# Fitting a minibinder to a strand edge of Immunity protein 50

An exposed β-strand edge poses a double chemical problem: its backbone needs precisely aligned hydrogen-bond partners, while the surrounding side chains need complementary shape and charge. On Immunity protein 50 from Bacillales, such an edge lies among aromatic, aliphatic and basic residues.

Target sequence: MFVMNLEDVNLEMDKINAYLRRCLWMDFEFCMMSAGQIVLSGSIDQSNEYAIDIVFDQPYFVSTLFLWHTDTSKVFIELASEDEEIEFNKKYRTEIGNYIFKINVEYFDRPPIFIAAKKISCIILDENPFREQ

Starting minibinder, 69 residues: SQEDNPDAEPEIWTAKNGKEYPVWELEDDDGNKLFHTLDYELGHLLFADTDDKELAYEILDYAIKEFLD

Computed backbone of the complex, before any changes:
């Protein structure tokens, strides 16, 4: 198994954030949980195919909504700050090798989505989901 | 063992906040245990991957306070 280094994690998050900044909106759902993998899938509405999959490998902890609307004018995903990471690891006894991902949600009175996992992958299925015609 | 598999039937657990939550204990192909719960009213899922059931419930209690209260 390849160990995902921080540079590659940042590249995947940058890819996600750049893609979503080009979108007018994106609706995400918790699509799948299987052995060692979580998938969050985005689409522009329920009648459309998924435009983007975000895959987390070897997840340790997940706190997520089933469905949410994304404010694409803001950073979608980032790593927890150093202070947040320390507090998170203390509370949840996080194992070595996990990155702590925060995903921002539209609802101002709710905390972000948190996922601790060893790897992240961005799969863009539709480069331009808002195309006319 | 039979396909009388109760992992589709949750244990009903009373968290420290006094609310009852369904908890599913799942086992992956590698034998690792996963514990998850959800809050249908909020549409929110919590999950902890640990073989230690006592630790899993402690983690879920913290997560409920942090994310669901």

The binder paired its fourth strand with this edge and laid its helix against target F61, K91, Y92 and R93. All structures were computer-generated, and binding effects were predicted from them rather than measured. Each trial was compared with its parent, the best design up to that point.

## Trial 1: L to F at position 42 and H to E at position 44

Together, these substitutions were predicted to diminish binding. In the parent, the backbone of L42 hydrogen-bonded to target R110, while H44 hydrogen-bonded to target S63, R110 and the T64 backbone. The variant could not be placed reliably, so its contacts were unknown and neither substitution could be singled out. The parent was kept.

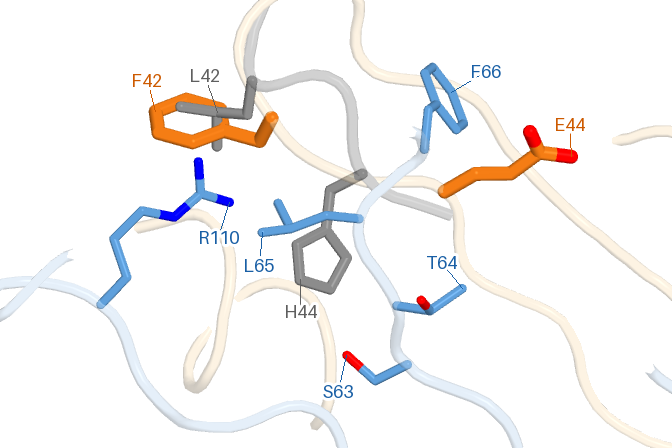
L to F at 42 and H to E at 44, overlaid on the parent's pose, with old side chains gray, new ones orange and target S63, T64, L65, F66 and R110 blue. These views use one predicted model apiece and draw its polar contacts as dashes; some don't hold up in repeat predictions, and the text doesn't count them.

## Trial 2: Y to E at position 62

This helix substitution was predicted to boost binding greatly. The tyrosine had rested against target Y92, and the glutamate lay against both Y92 and K91. An acidic side chain probably suited this basic stretch of the target, although no salt bridge was seen for it. E62 was carried forward.

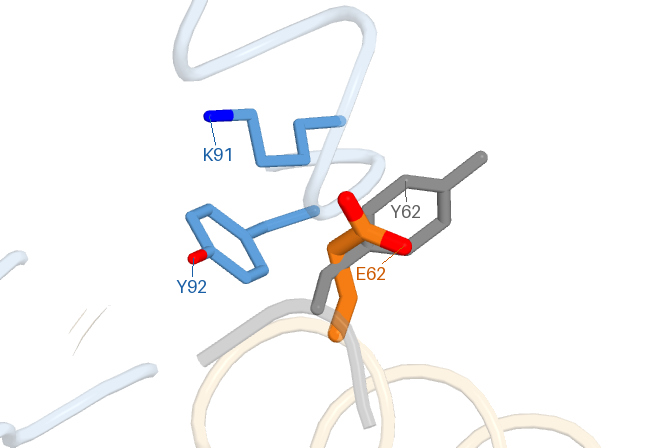
Y to E at 62, with target K91 and Y92.

## Trial 3: D to G at position 49

With glycine in this loop, the modelled interaction got much stronger. The aspartate's packing against target Y60 disappeared, but the backbone hydrogen bond to Y60 remained, and binder I59 now reached that tyrosine. Binder H44 lost its packing against target S63. Removing the carboxylate may have spared the cost of stripping water from a charge and let Y60 meet a nonpolar partner. G49 joined E62 in the parent.

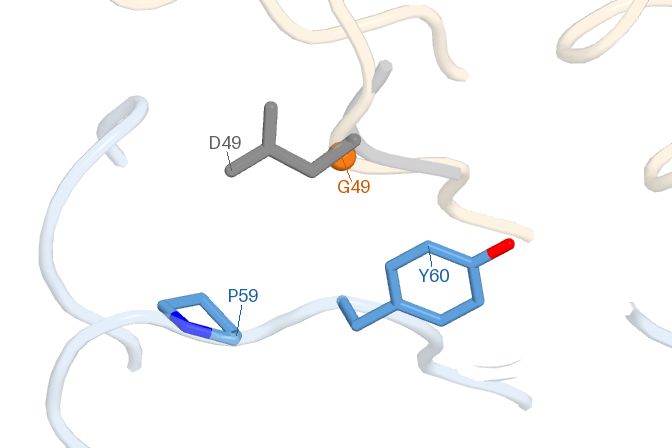
D to G at 49, with target P59 and Y60.

## Trial 4: D to T at position 4

Threonine here left predicted binding about the same. The loop aspartate had only grazed target M33, and threonine found no lasting partner. Elsewhere, binder L26 gained contact with target S34 and A35, while binder H44 lost its hydrogen bond to the target T64 backbone. The substitution was not retained.

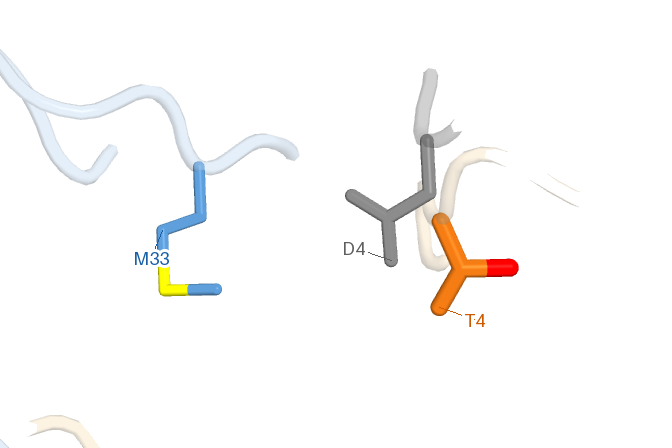
D to T at 4, with target M33.

## Trial 5: L to K at position 46

The lysine variant was expected to be a much weaker binder. Like leucine, K46 lay against target S63, and it even added a hydrogen bond there. However, binder H44 lost its hydrogen bonds to target S63 and T64, and binder G43 lost its backbone pairing with target F66. The new polar contact apparently came at the expense of the neighbouring strand pairing. The parent kept L46.

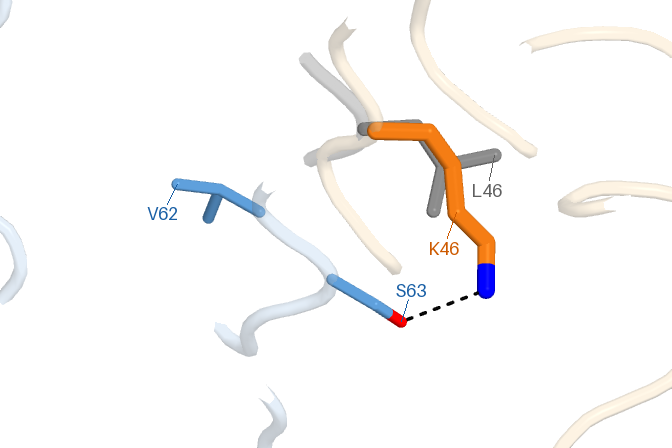
L to K at 46, with target V62 and S63.

## Trial 6: K to M at position 33

The modelled interaction was essentially unchanged by methionine. Both side chains on the binder's third strand merely brushed target A35, suggesting that the added hydrophobicity had little surface to work with. K33 stayed.

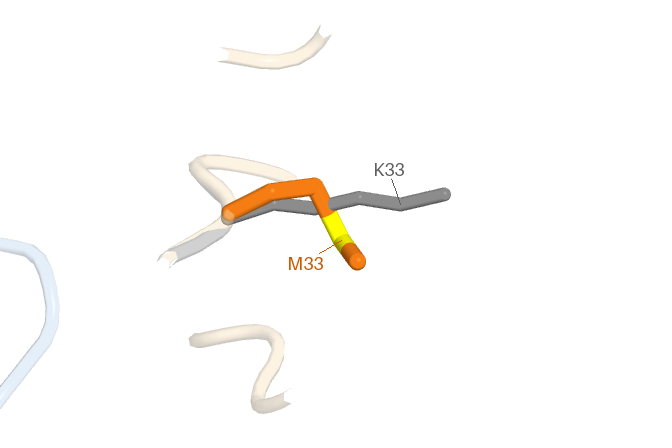
K to M at 33, with no target residue near enough to draw.

## Trial 7: S to M at position 1 and H to V at position 36

This pair had little predicted effect on binding. Binder S1 had hydrogen-bonded to the backbone of target C31, whereas M1 made no persistent contact. On the third strand, valine preserved the histidine's packing against target M33. A bond from a mobile chain end may have been worth little. Neither substitution was kept.

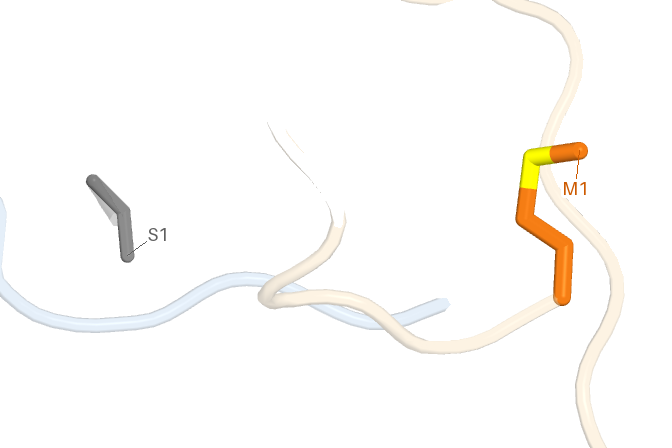
S to M at 1, with the old binder overlaid on the new pose and no target residue near enough to draw.

## Trial 8: D to E at position 28

The glutamate variant was expected to bind about as well as the parent. Either acid on the binder's second strand sat against target A35, so the extra methylene brought no new partner. D28 remained.

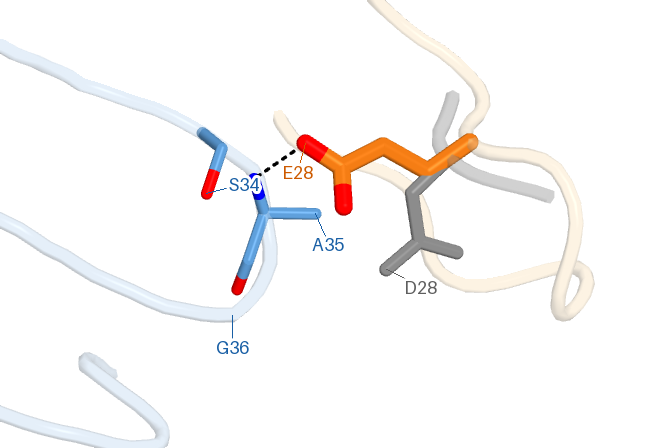
D to E at 28, with target S34, A35 and G36.

## Trial 9: L to Y at position 38 and E to P at position 66

The modelled interaction got weaker with these substitutions. Tyrosine maintained the leucine's contact with target F66. Binder E66 had formed a salt bridge with target K91 and a hydrogen bond with target Y92, but proline only skimmed K91. Binder G43 also lost its backbone bond to target F66. The missing polar contacts and proline's tendency to distort helices were plausible causes, though the tyrosine's share was unknown. Both were dropped.

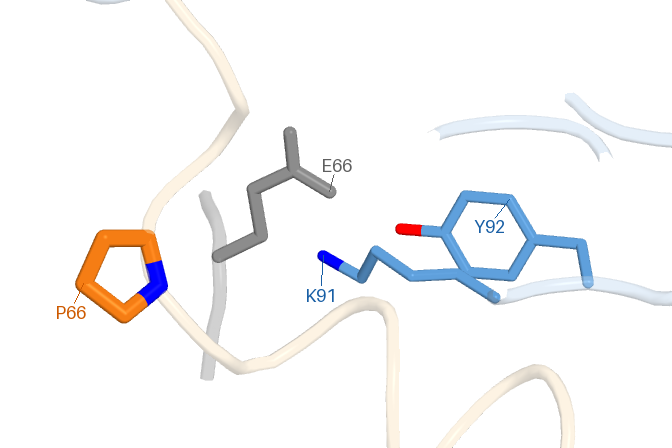
E to P at 66, with target K91 and Y92.

## Trial 10: L to P at position 34 and E to D at position 66

This combination was predicted to diminish binding. Binder L34 had covered target M33, S34 and A35, and proline lost that packing, although binder L26 picked up M33. The shorter D66 retained both the salt bridge to target K91 and the hydrogen bond to target Y92. The contacts pointed toward the proline, generally a poor strand residue, but it was not tested alone. The parent stood.

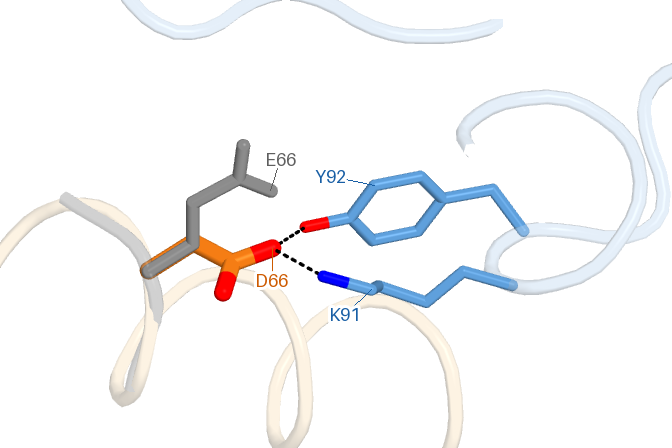
E to D at 66, with target K91 and Y92.

## Trial 11: L to Y at position 45 and I to K at position 59

A much weaker binder was expected from this pair. Y45 kept the leucine's backbone bond to target T64 and its packing against target F30, T64 and F66, but lost M33. Binder I59 had nestled among target Y60, F61 and Y92, whereas lysine left F61 and hydrogen-bonded to Y60 and the Y92 backbone. The binder's pose also shifted. Larger, more polar side chains may have fitted these hydrophobic patches poorly, and neither was carried forward.

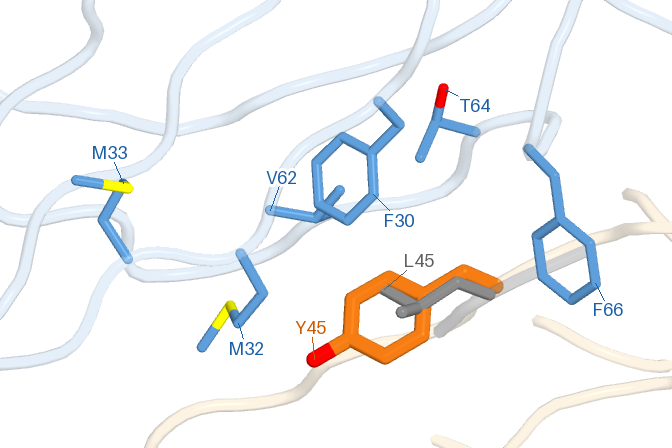
L to Y at 45, with target F30, M32, M33, V62, T64 and F66.

## Trial 12: L to F at position 46

Predicted binding held steady with phenylalanine. The ring lay against target S63 as leucine had. Set beside the lysine result, this suggested that the position tolerated nonpolar bulk better than positive charge. L46 was retained.

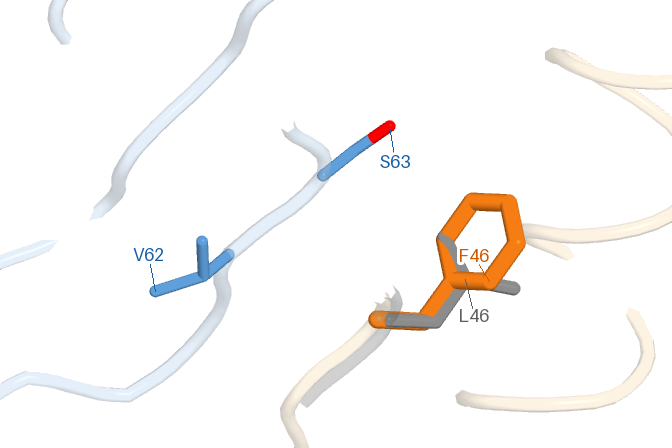
L to F at 46, with target V62 and S63.

## Trial 13: G to Q at position 43

Glutamine made no appreciable difference to the modelled interaction. It preserved the glycine's backbone hydrogen bond with target F66 and added packing against that residue. The backbone bond, available to both, may have mattered more than the side chain. The parent kept G43.

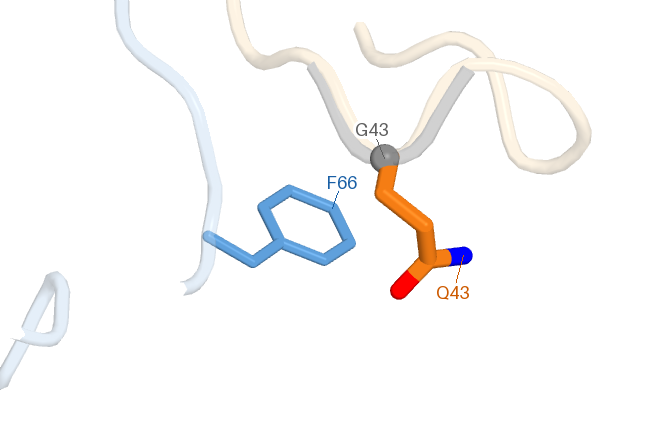
G to Q at 43, with target F66.

## Trial 14: H to V at position 36

On its own, this substitution was predicted neither to boost nor to diminish binding. Valine again replaced histidine against target M33, implying that the contact did not depend on the imidazole ring. H36 stayed.

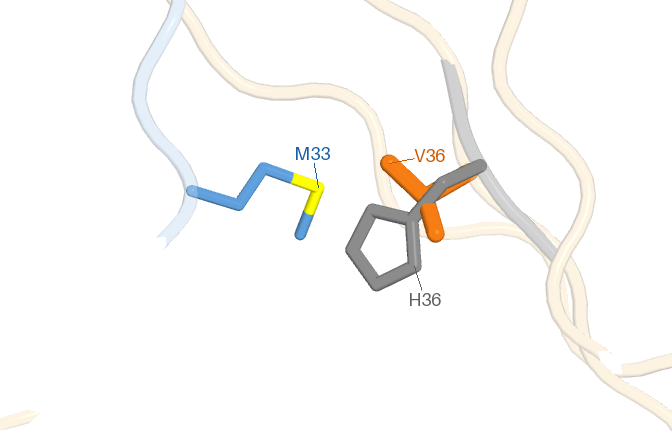
H to V at 36, with target M33.

## Trial 15: F to D at position 67

Aspartate near the end of the helix made the modelled interaction far weaker. The phenylalanine had packed against target F61, S63 and F114, while aspartate scarcely reached S63. Binder E66 gained packing against target K91 but lost its hydrogen bond to target Y92. A short, charged side chain probably could not cover this aromatic patch, and F67 was kept.

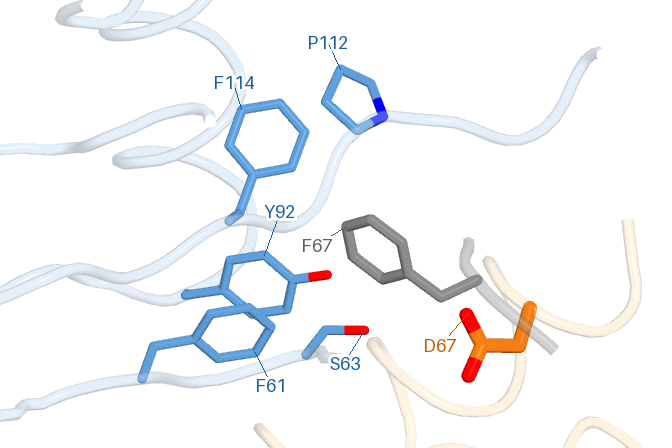
F to D at 67, with target F61, S63, Y92, P112 and F114.

## Trial 16: E to Y at position 3 and L to F at position 46

This variant was expected to bind much like the parent. Y3 reached target F30, where glutamate had made no stable contact, and F46 again sat against target S63. Meanwhile, binder F47 lost contact with target F61. The gain and loss may have cancelled, or both may have been minor. Neither substitution was adopted.

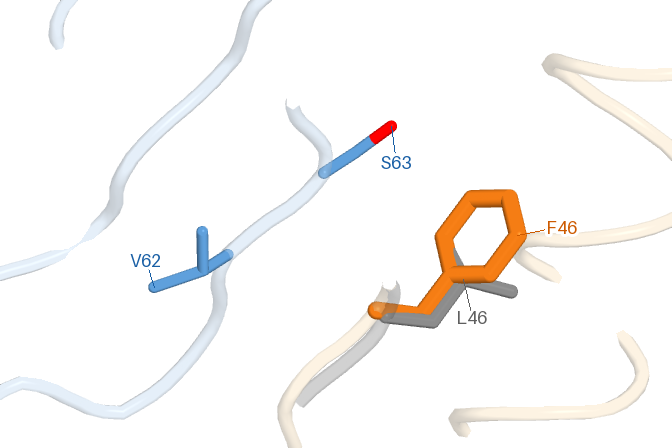
L to F at 46, with target V62 and S63.

## Trial 17: E to Q at position 58

Exchanging this acid for its amide left predicted binding about level. Binder E58 had formed a salt bridge with target R93, and glutamine made no consistent contact. That ion pair seemingly contributed little, as often happens when water competes for both charges. The parent was unchanged.

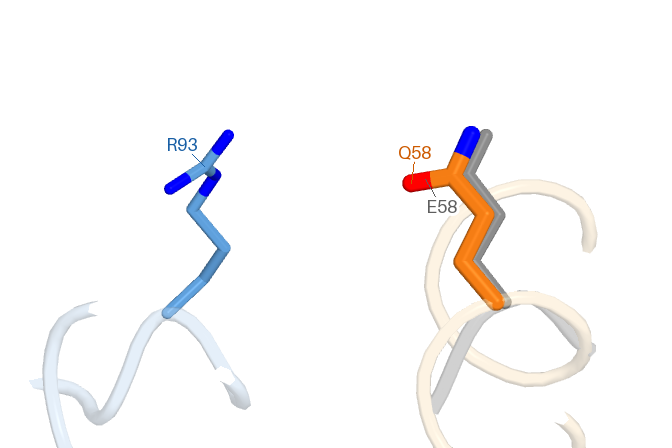
E to Q at 58, with target R93.

## Trial 18: K to R at position 33 and H to D at position 44

These substitutions were predicted to diminish binding sharply. Arginine, like lysine, hardly met target A35. D44 gained a salt bridge to target R110 but gave up the histidine's hydrogen bonds to target S63 and T64 and its packing against T64 and L65. Binder F67 also gained contact with target P111. The lost histidine contacts seemed the likelier cause, though D44 was not isolated. Both were discarded.

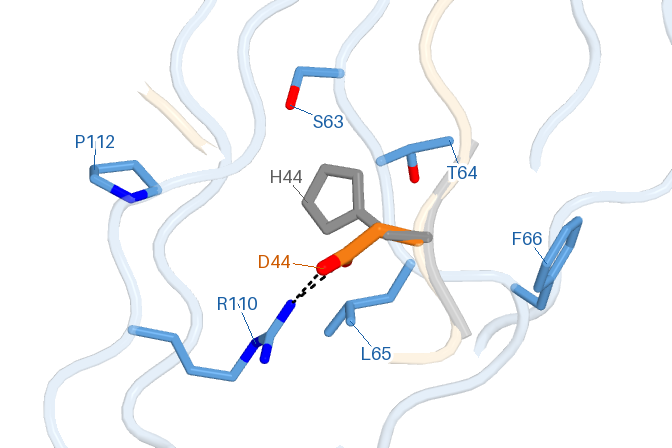
H to D at 44, with target S63, T64, L65, F66, R110 and P112.

## Trial 19: D to F at position 4 and F to L at position 47

The double variant was expected to be a stronger binder. Where aspartate had grazed target M33, F4 packed against target F30 and M33 and formed a backbone hydrogen bond with M33. The smaller L47 lost target I38 and Y60 but kept M33, P59, F61 and V62, including the backbone bond to V62. Binder L26 gained target M33, and binder H44 lost target L65. Fuller coverage around M33 may have explained the gain, but neither substitution could be credited alone. Both were carried forward.

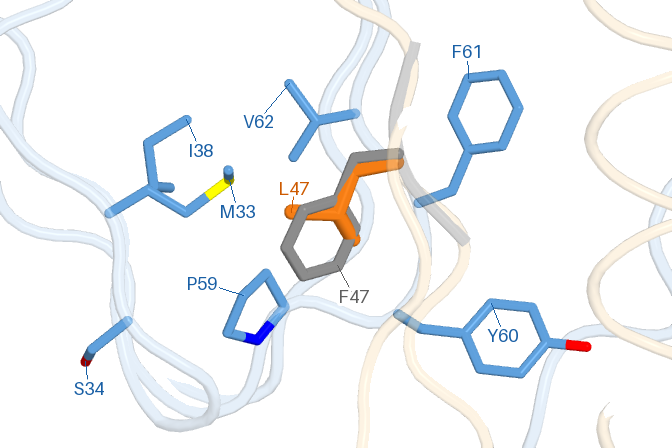
F to L at 47, with target M33, S34, I38, P59, Y60, F61 and V62.

## The resulting design

The highest-ranked variant combined D to F at position 4, F to L at position 47, D to G at position 49 and Y to E at position 62. It was expected to be a much stronger binder than the starting design.

Final sequence: SQEFNPDAEPEIWTAKNGKEYPVWELEDDDGNKLFHTLDYELGHLLLAGTDDKELAYEILDEAIKEFLD

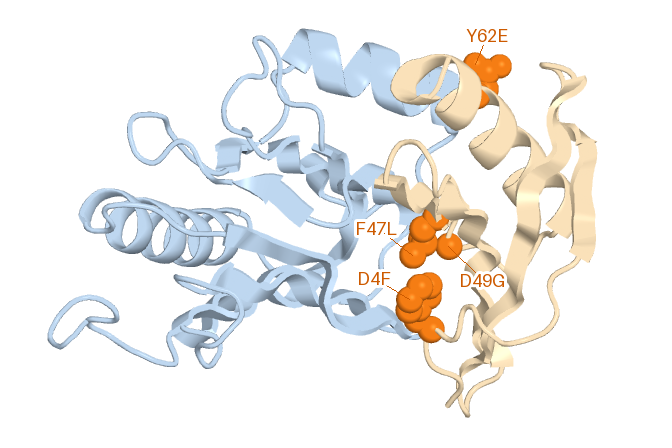
The whole final complex, with the target pale blue, the binder pale orange and side chains that differ from the start as orange spheres.

## What this target wants from a binder

The predictions favored intact backbone pairing from binder positions 43, 45, 47 and 49 to target F66, T64, V62 and Y60, respectively. Along that binder segment, they favored histidine at 44, nonpolar side chains at 45 to 47 and glycine over aspartate at 49.

On either side, they favored hydrophobic cover: binder F4, L34 and L45 around target F30 and M33, and binder I59 and F67 around target F61. Of these, only F67 was supported by a single substitution. Near target K91 and Y92, they favored glutamate at binder position 62 and, less certainly, an acid at 66. Binder positions 28, 33, 36, 43 and 58 were indifferent to the single substitutions tried.

The predictions disfavored lysine at binder position 46 and aspartate at 67. In paired substitutions, they also disfavored acids at 44, proline at 34 or 66, and tyrosine at 45 with lysine at 59. Variants that gained a hydrogen bond or salt bridge while disturbing the central strand's bonds or the overall pose were predicted to bind much more weakly.